Side-chain replacements in a minibinder against adenine phosphoribosyltransferase

The target was adenine phosphoribosyltransferase from Kribbella.

Target sequence: MSRTAVARVDGDLRRRLVAAFTWTWDRGVYAGYANLTGWWRDADLIRELGPALGSLYDVRPTVVVGPVSRGALVGALTAAALGVGFVEVRKNAGQATDSDRWVLRTTGPDYQDRHVVFGFRRNLIQAGDRVLMVDDWAATGETARVVRALVEDCGAQWIGAACIVDGLDDARFRHELPLRALLDVRNL

Starting binder sequence: MDVKLGEDYVEYKGKKFYFDPKLRGIKVFIPDTEEDGKKVRVFIFVYKNEDGELEADVKVKELQ

This is the structural model for those sequences.
Amino acid sequence: MSRTAVARVDGDLRRRLVAAFTWTWDRGVYAGYANLTGWWRDADLIRELGPALGSLYDVRPTVVVGPVSRGALVGALTAAALGVGFVEVRKNAGQATDSDRWVLRTTGPDYQDRHVVFGFRRNLIQAGDRVLMVDDWAATGETARVVRALVEDCGAQWIGAACIVDGLDDARFRHELPLRALLDVRNL
Amino acid sequence: MDVKLGEDYVEYKGKKFYFDPKLRGIKVFIPDTEEDGKKVRVFIFVYKNEDGELEADVKVKELQ
């Protein structure tokens, strides 16, 4: 009865997430920015997010990964709900004093020619692991692509990315990653 | 819908909103305006669709 053990995301949770979400914006530029703080501050939402994110895939992970900063927050909640361990994916980890003990990958440069180094310590993810990535918001898919590469560098199986919000700027990545989410950004 | 989409802008009801086409990330514009005598908040999302082409979606919410 493996499918009956996987919690389904219901419309009530989605409505409460939307109700606690706010757009903030600069009046002079019309551009909207997400404010997620209402989700973390709400005791019921913080309790429910992990189980909901853990239900997005049928394949059961052996470990959850979450990139800093908010991916570590929601990833730890998800790992706890699934009864598995959690691995934090750090940014700029190659600056640590024991950098030869890290598995590292670098993103391509942004439009300002900046790179981000992602990684975690060796042996936290091993061959035989089934890895779910969890994050709060998928914007470009670049973090998920880099984390997938890190997982595969370890010889582990990549399940996919689970996010609260699918905000992908390129719809083709949704199927490619894959990405599944509790919300579509266009419904906020 | 009165939306037009260029390489670096989206136009809604005659007003253009510009974005940097090289900058990654979904573009979200939130102009408050008036439609049929009511104050509304308009949400405009610009992204690449399944064919890799720019697409715009518009949502309108009535303000109190």
């Amino acid at each position: 009865m493996s499918r009956t053990a996987v919690a389904r995301v219901d419309g009530d949770l989605r409505r409460r997430l939307v109700a606690a979400f706010t757009w903030t914006w600069d009046r002079g530029v019309y551009a909207g920015y997400a404010n997620l703080t209402g989700w973390w501050r709400d005791a019921d939402l913080i309790r429910e997010l992990g189980p909901a994110l853990g239900s997005l895939y049928d394949v059961r992970p052996t470990v959850v990964v979450g990139p800093v900063s908010r991916g570590a927050l929601v990833g730890a909640l998800t790992a706890a709900a699934l009864g598995v361990g959690f691995v934090e994916v750090r940014k700029n980890a190659g600056q640590a004093t024991d950098s030869d003990r890290w598995v590292l990958r670098t993103t391509g440069p942004d439009y300002q020619d900046r790179h981000v180094v992602f990684g975690f310590r060796r042996n936290l993810i091993q061959a035989g692991d089934r890895v779910l990535m969890v994050d709060d918001w998928a914007a470009t898919g670049e973090t998920a692509r880099v984390v997938r590469a890190l997982v595969e560098d370890c010889g582990a199986q990549w399940i996919g990315a689970a996010c609260i919000v699918d905000g992908l700027d390129d719809a083709r990545f949704r199927h490619e990653l894959p990405l599944r989410a509790l919300l579509d950004v266009r419904n906020l | 819908m009165d939306v037009k989409l260029g390489e670096d802008y989206v136009e809604y009801k005659g007003k253009k909103f510009y974005f940097d086409p090289k900058l990654r990330g979904i573009k979200v514009f939130i102009p408050d305006t008036e439609e049929d005598g009511k104050k509304v908040r308009v949400f405009i999302f610009v992204y690449k669709n399944e064919d890799g082409e720019l697409e715009a979606d518009v949502k309108v919410k009535e303000l109190q």

All structures and outcomes described here were computed, and no judgment about binding was tested by experiment.

The first design made three replacements in one binder loop: R24A, G25H and I26F. Arg24 had rested against the target's Thr140, hydrogen-bonded to its backbone and formed a salt bridge with target Asp169. That aspartate had also hydrogen-bonded to the backbone of binder Gly25 and touched binder Ile26. The result was a large predicted loss, and the binder could no longer be placed reliably on the target. Removing a charge pair while crowding a glycine position may have undone the loop's fit, though no single replacement could be blamed.

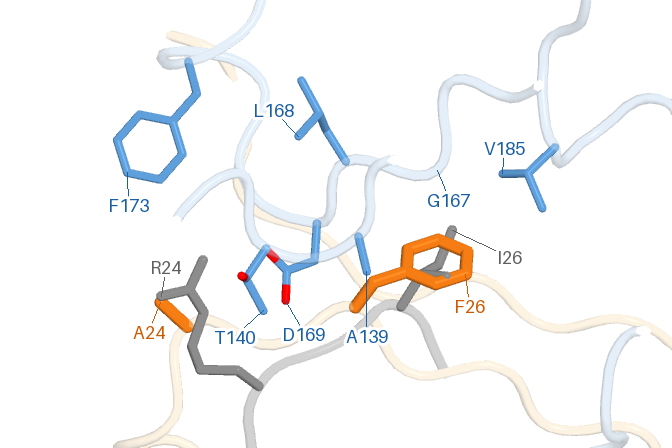
I26F and R24A near target Thr140, Asp169 and Val185, with old side chains gray, new ones orange and target residues blue. Throughout, dashed lines are the polar contacts of just the one model drawn; the text counts only contacts that most of the models share.

The next design, again built on the starting sequence, combined V28M, I30R and F45L. Binder Val28 and Ile30 had paired their backbones with Gly32 and Tyr30 of a target strand, and both had leaned on target Trp23. Phe45, on the next binder strand, had touched target Trp23, Val185 and Arg186. These replacements were predicted to be very harmful. No dependable bound arrangement emerged, perhaps because a charge and two reshaped side chains disturbed the nonpolar cluster around the tryptophan.

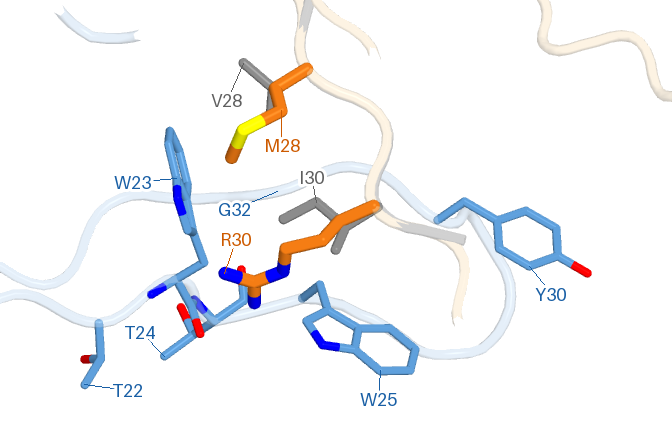
I30R and V28M, overlaid on the earlier design's pose, near target Trp23, Trp25, Tyr30 and Gly32.

K22N replaced a binder loop lysine that had no lasting contact with the target. It was predicted to be harmless but offered no advantage, so the starting sequence remained the working design. The asparagine found no partner either, which probably explains the indifference, although binder Arg24 stopped pressing against target Thr140.

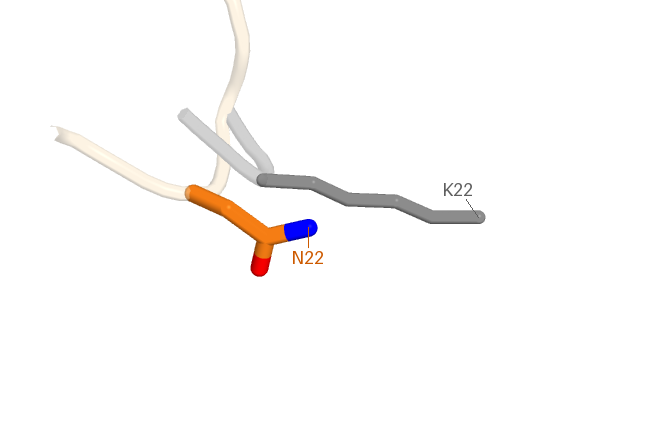
K22N, with no target residue close enough to be drawn.

D20N removed the charge from binder Asp20, another loop residue without a regular partner on the target. The prediction was essentially unchanged, and the replacement was not kept. Asn20 likewise made no persistent contact, while binder Lys59 came to rest against target Arg186. The charge at position 20 seemed to matter little.

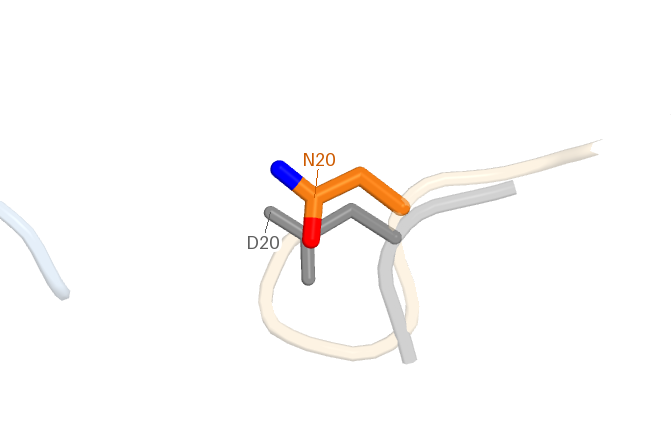
D20N, with no target residue within drawing range.

Y47L altered a binder strand residue that had lain against target Asp169 and Arg186 and hydrogen-bonded to the arginine. There was neither a predicted gain nor a loss, and the working design stayed as it was. Leucine retained only the contact with Asp169, suggesting that the tyrosine's ring and hydrogen bond were dispensable.

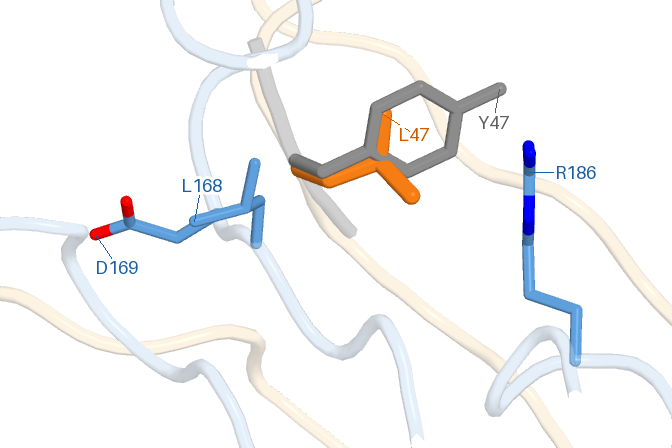
Y47L beside target Leu168, Asp169 and Arg186.

P31F changed the binder strand that paired with the target, at a proline that had only grazed target Tyr30. It brought a large predicted gain and became part of the working design. Phe31 settled against that tyrosine, as did binder Lys15, and the backbone of binder Ile30 gained a hydrogen bond to target Trp25. Binder Arg24 lost its packing against target Thr140. The phenyl ring probably gave the tyrosine a broader surface to lie on, and removing proline, which fits poorly in strands, may also have improved the backbone geometry.

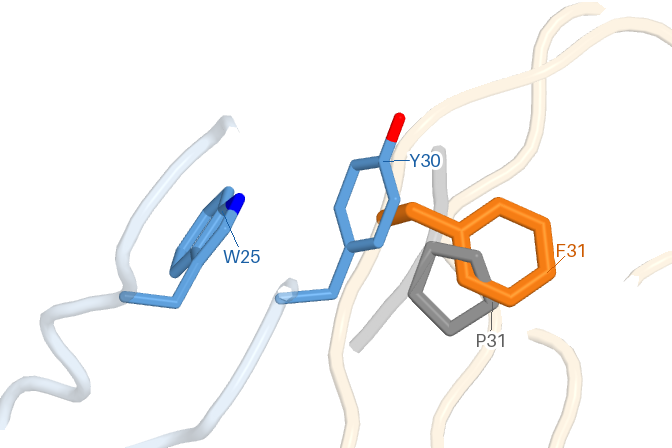
P31F beside target Trp25 and Tyr30.

With Phe31 in place, I26Y was tried in the binder loop. In this working design, Ile26 had touched target Gly167, Val185 and Arg186 and shared a backbone hydrogen bond with Gly167. The replacement was predicted to be very harmful. Tyrosine reached target Gly167, Leu168 and Val185 but lacked the hydrogen bond. Binder Leu23 and Arg24 also lost contacts with target Asp169, and Arg24 left target Tyr111. The bulkier ring may have displaced the whole loop.

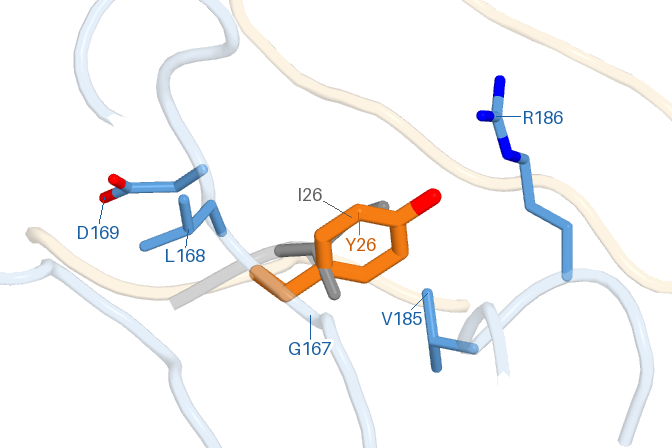
I26Y among target Gly167, Leu168, Asp169, Val185 and Arg186.

Another design joined L23K, I30E and E50P. The binder's loop residues Leu23 and Glu50 had touched target Asp169 and Ala171, respectively. Binder Ile30 had nestled against target Trp23, Trp25 and Gly32, its backbone hydrogen-bonding to Trp25 and Tyr30. A large predicted loss followed, with no trustworthy placement of the binder. A carboxylate beside two tryptophans would be costly to bury, and proline might have strained its loop, but these effects were not separated.

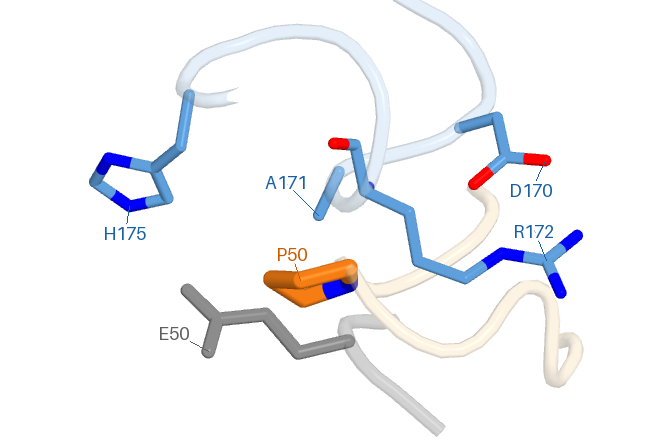
E50P, overlaid on the earlier design's pose, near target Asp170, Ala171, Arg172 and His175.

K15L, E50Y and K59D changed three scattered binder positions. Lys15 had touched and hydrogen-bonded to target Tyr30, Glu50 had met target Ala171, and Lys59 had hydrogen-bonded to the backbone of target Arg186. Together the replacements were predicted to be strongly harmful. Leu15 held no lasting contact and Asp59 only brushed Arg186, although Tyr50 reached both target Ala171 and Arg172. Losing both lysines' hydrogen bonds may have outweighed anything the tyrosine added.

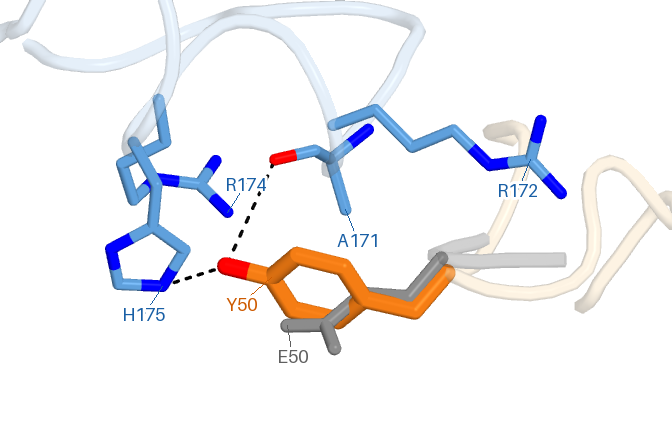
E50Y near target Ala171, Arg172, Arg174 and His175.

K22N, L23K and Y47L were then combined. Binder Lys22 had skimmed target Asp169, binder Leu23 had rested on it, and binder Tyr47 had touched both it and target Arg186, hydrogen-bonding to the latter. The combination was predicted to be helpful, and all three replacements joined P31F in the working design.

Asn22 and Lys23 had no persistent target contacts, while Leu47 lay against both of the tyrosine's former partners. Binder Arg24 recovered its salt bridge with target Asp169 and its packing and hydrogen bond at target Thr140. In exchange, it left target Tyr111 and gave up its backbone bond to Asp169, and binder Ile26 lost its backbone bond to target Gly167. A loop that positioned the arginine better could explain the gain. K22N and Y47L had each been neutral alone, but before P31F, so the credit could not simply go to L23K.

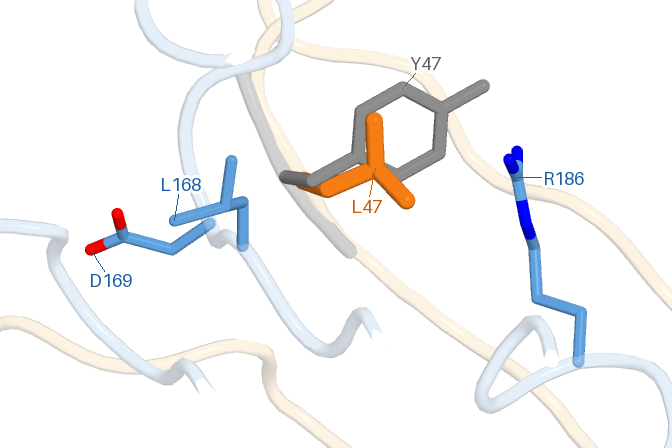
Y47L, one of three replacements in this design, beside target Leu168, Asp169 and Arg186.

The following design carried K15Q, R24A and G25N. Binder Lys15 had leaned on target Tyr30, binder Arg24 had engaged target Thr140 and Asp169, and the backbone of binder Gly25 had bonded to that aspartate. The predicted loss was large. The binder adopted a different pose in which none of the new residues held on to the target, plausibly because the loop had lost its polar anchoring.

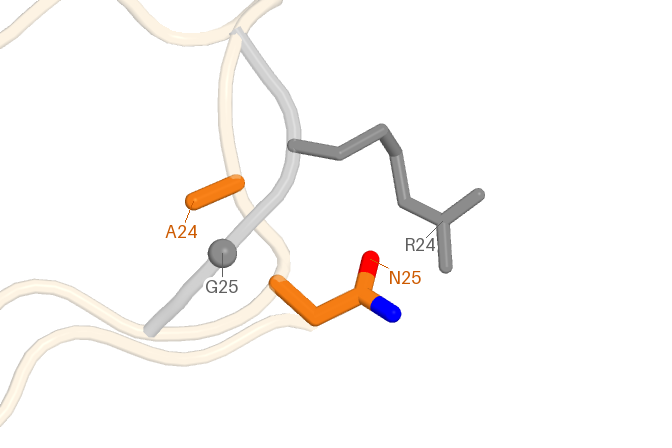
R24A and G25N, with the old binder overlaid on the new pose and no target residue near enough to be drawn.

D32W put a large aromatic side chain on the binder's pairing strand, where Asp32 had made only glancing contact with target Trp25. It was predicted to be harmful. The new ring did lie against Trp25, but the hydrogen bond between that residue and the backbone of binder Ile30 disappeared. The added packing may have come at the expense of a more useful interaction.

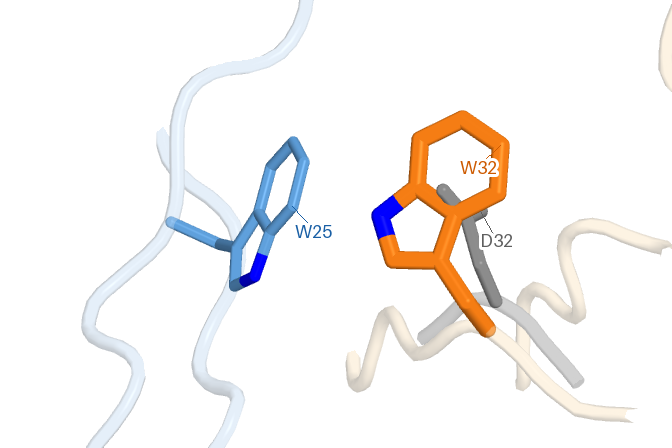
D32W beside target Trp25.

F17Y, K48E and N49A all fell on binder strands. Phe17 had touched target Tyr30. Lys48 had formed backbone hydrogen bonds with target Asp169 and Ala171, rested on Asp170 and sat near the like charge of Arg172. Binder Asn49 had only grazed target residues 170 to 172. This design gave a large predicted loss. The binder shifted to another pose, with Tyr17 lacking a stable partner and Glu48 and Ala49 just reaching target Arg27. Repulsion between the new glutamate and the two target aspartates was one possible cause.

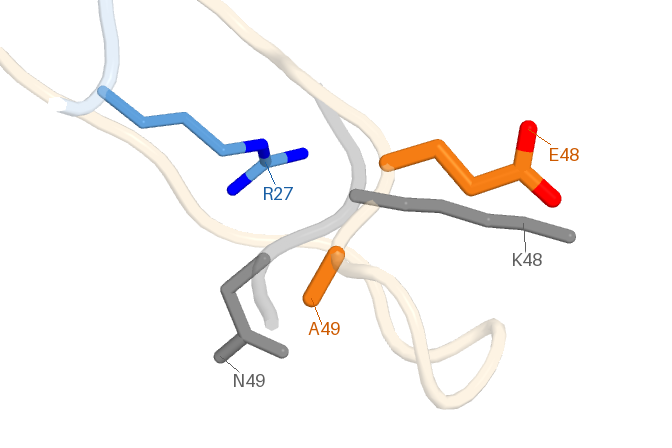
K48E and N49A near target Arg27, with the old binder overlaid on the new pose.

K48M changed that binder lysine alone, removing its charge from beside target Asp170 and Arg172. The replacement was predicted to be harmless, with no gain, and was not adopted. Methionine preserved both backbone hydrogen bonds and the packing on Asp170, while the like-charge pairing vanished. The position appeared to work through its backbone and the aliphatic part of its side chain, with no need for a positive tip.

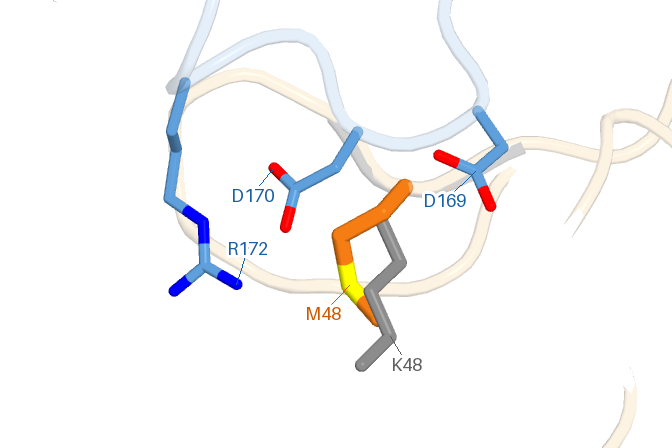
K48M beside target Asp169, Asp170 and Arg172.

F45N placed a small polar residue where binder Phe45 had spanned target Trp23, Val185 and Arg186. The outcome was a predicted loss. Asparagine reached only Arg186, and binder Asp57 lost its salt bridge to that arginine. An amide was probably too short and too polar to cover the nonpolar surface between the tryptophan and the valine.

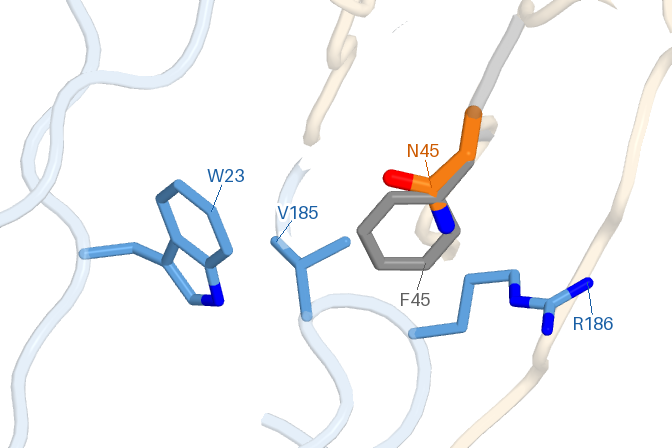
F45N among target Trp23, Val185 and Arg186.

R24L singled out the binder loop arginine that had bonded to target Thr140 and Asp169. It was predicted to be very harmful. Leucine touched Asp169 but could supply neither the salt bridge nor the hydrogen bond. Binder Ile26 moved from Asp169 to target Trp137 and Ala139, and binder Lys59 bonded to the backbone of target Leu188. These new contacts apparently could not substitute for the arginine's charged, hydrogen-bonding head.

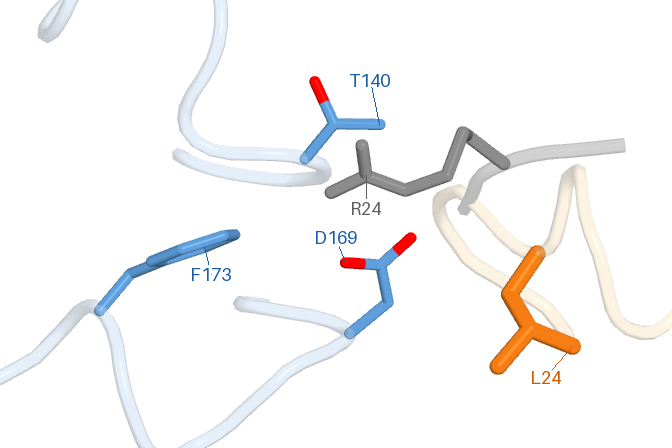
R24L near target Thr140, Asp169 and Phe173.

F31A, F45M and L47K replaced three nonpolar residues on the binder's strands. Phe31 had covered target Tyr30, Phe45 had bridged target Trp23, Val185 and Arg186, and Leu47 had touched target Asp169 and Arg186. The predicted loss was large, and no convincing complex formed. Removing two aromatic rings while placing a positive charge beside the target arginine probably cost too much packing and added repulsion, though each replacement's share remained unknown.

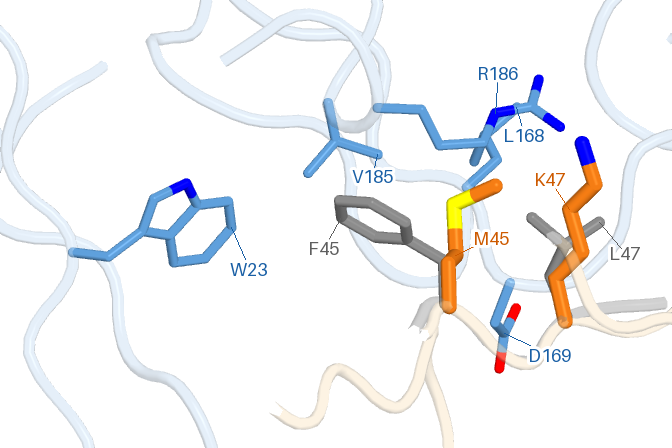
F45M and L47K, overlaid on the earlier design's pose, near target Trp23, Asp169, Val185 and Arg186.

The best design overall carried K22N, L23K, P31F and Y47L. It showed a large predicted gain over the start, and its interface was modelled with confidence.

Final binder sequence: MDVKLGEDYVEYKGKKFYFDPNKRGIKVFIFDTEEDGKKVRVFIFVLKNEDGELEADVKVKELQ

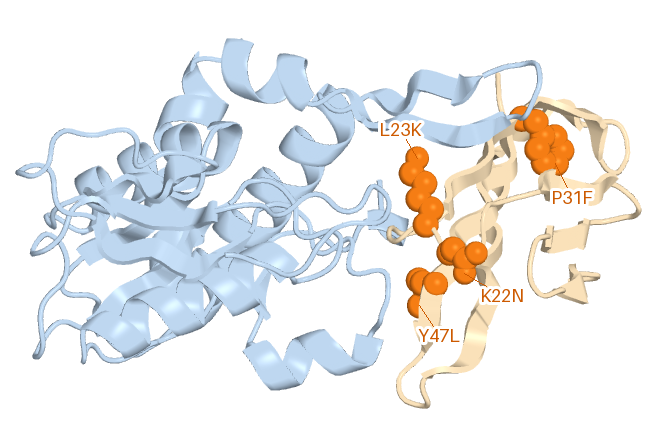
The final complex, with the target pale blue, the binder pale orange and side chains that differ from the start as orange spheres.

Against this target, the predictions favored a binder strand paired with the backbone of target Tyr30 and Gly32 and surrounded by nonpolar side chains. Binder Val28, Ile30, Phe43 and Phe45 gathered around target Trp23, with Phe45 large enough to reach target Val185 too. Binder Phe17 and Phe31 met target Tyr30, and phenylalanine at position 31 was the only replacement predicted to help on its own.

Around target Asp169, the predictions favored arginine at binder position 24 for its salt bridge and hydrogen bond, followed by glycine and isoleucine, although the glycine was never changed alone. Binder position 48 supplied backbone hydrogen bonds with either lysine or methionine, leucine sufficed at 47, and binder Asp57 paired with target Arg186. Binder positions 20, 22 and 23 accepted polar residues.

The predictions argued against leucine at binder position 24, bulky rings at 26 or 32, and a small polar residue at 45. Charges at 30, an acid at 48 and removal of Lys15 also looked risky, but were seen only alongside other replacements. Added bulk was not favored where it cost the binder an existing hydrogen bond.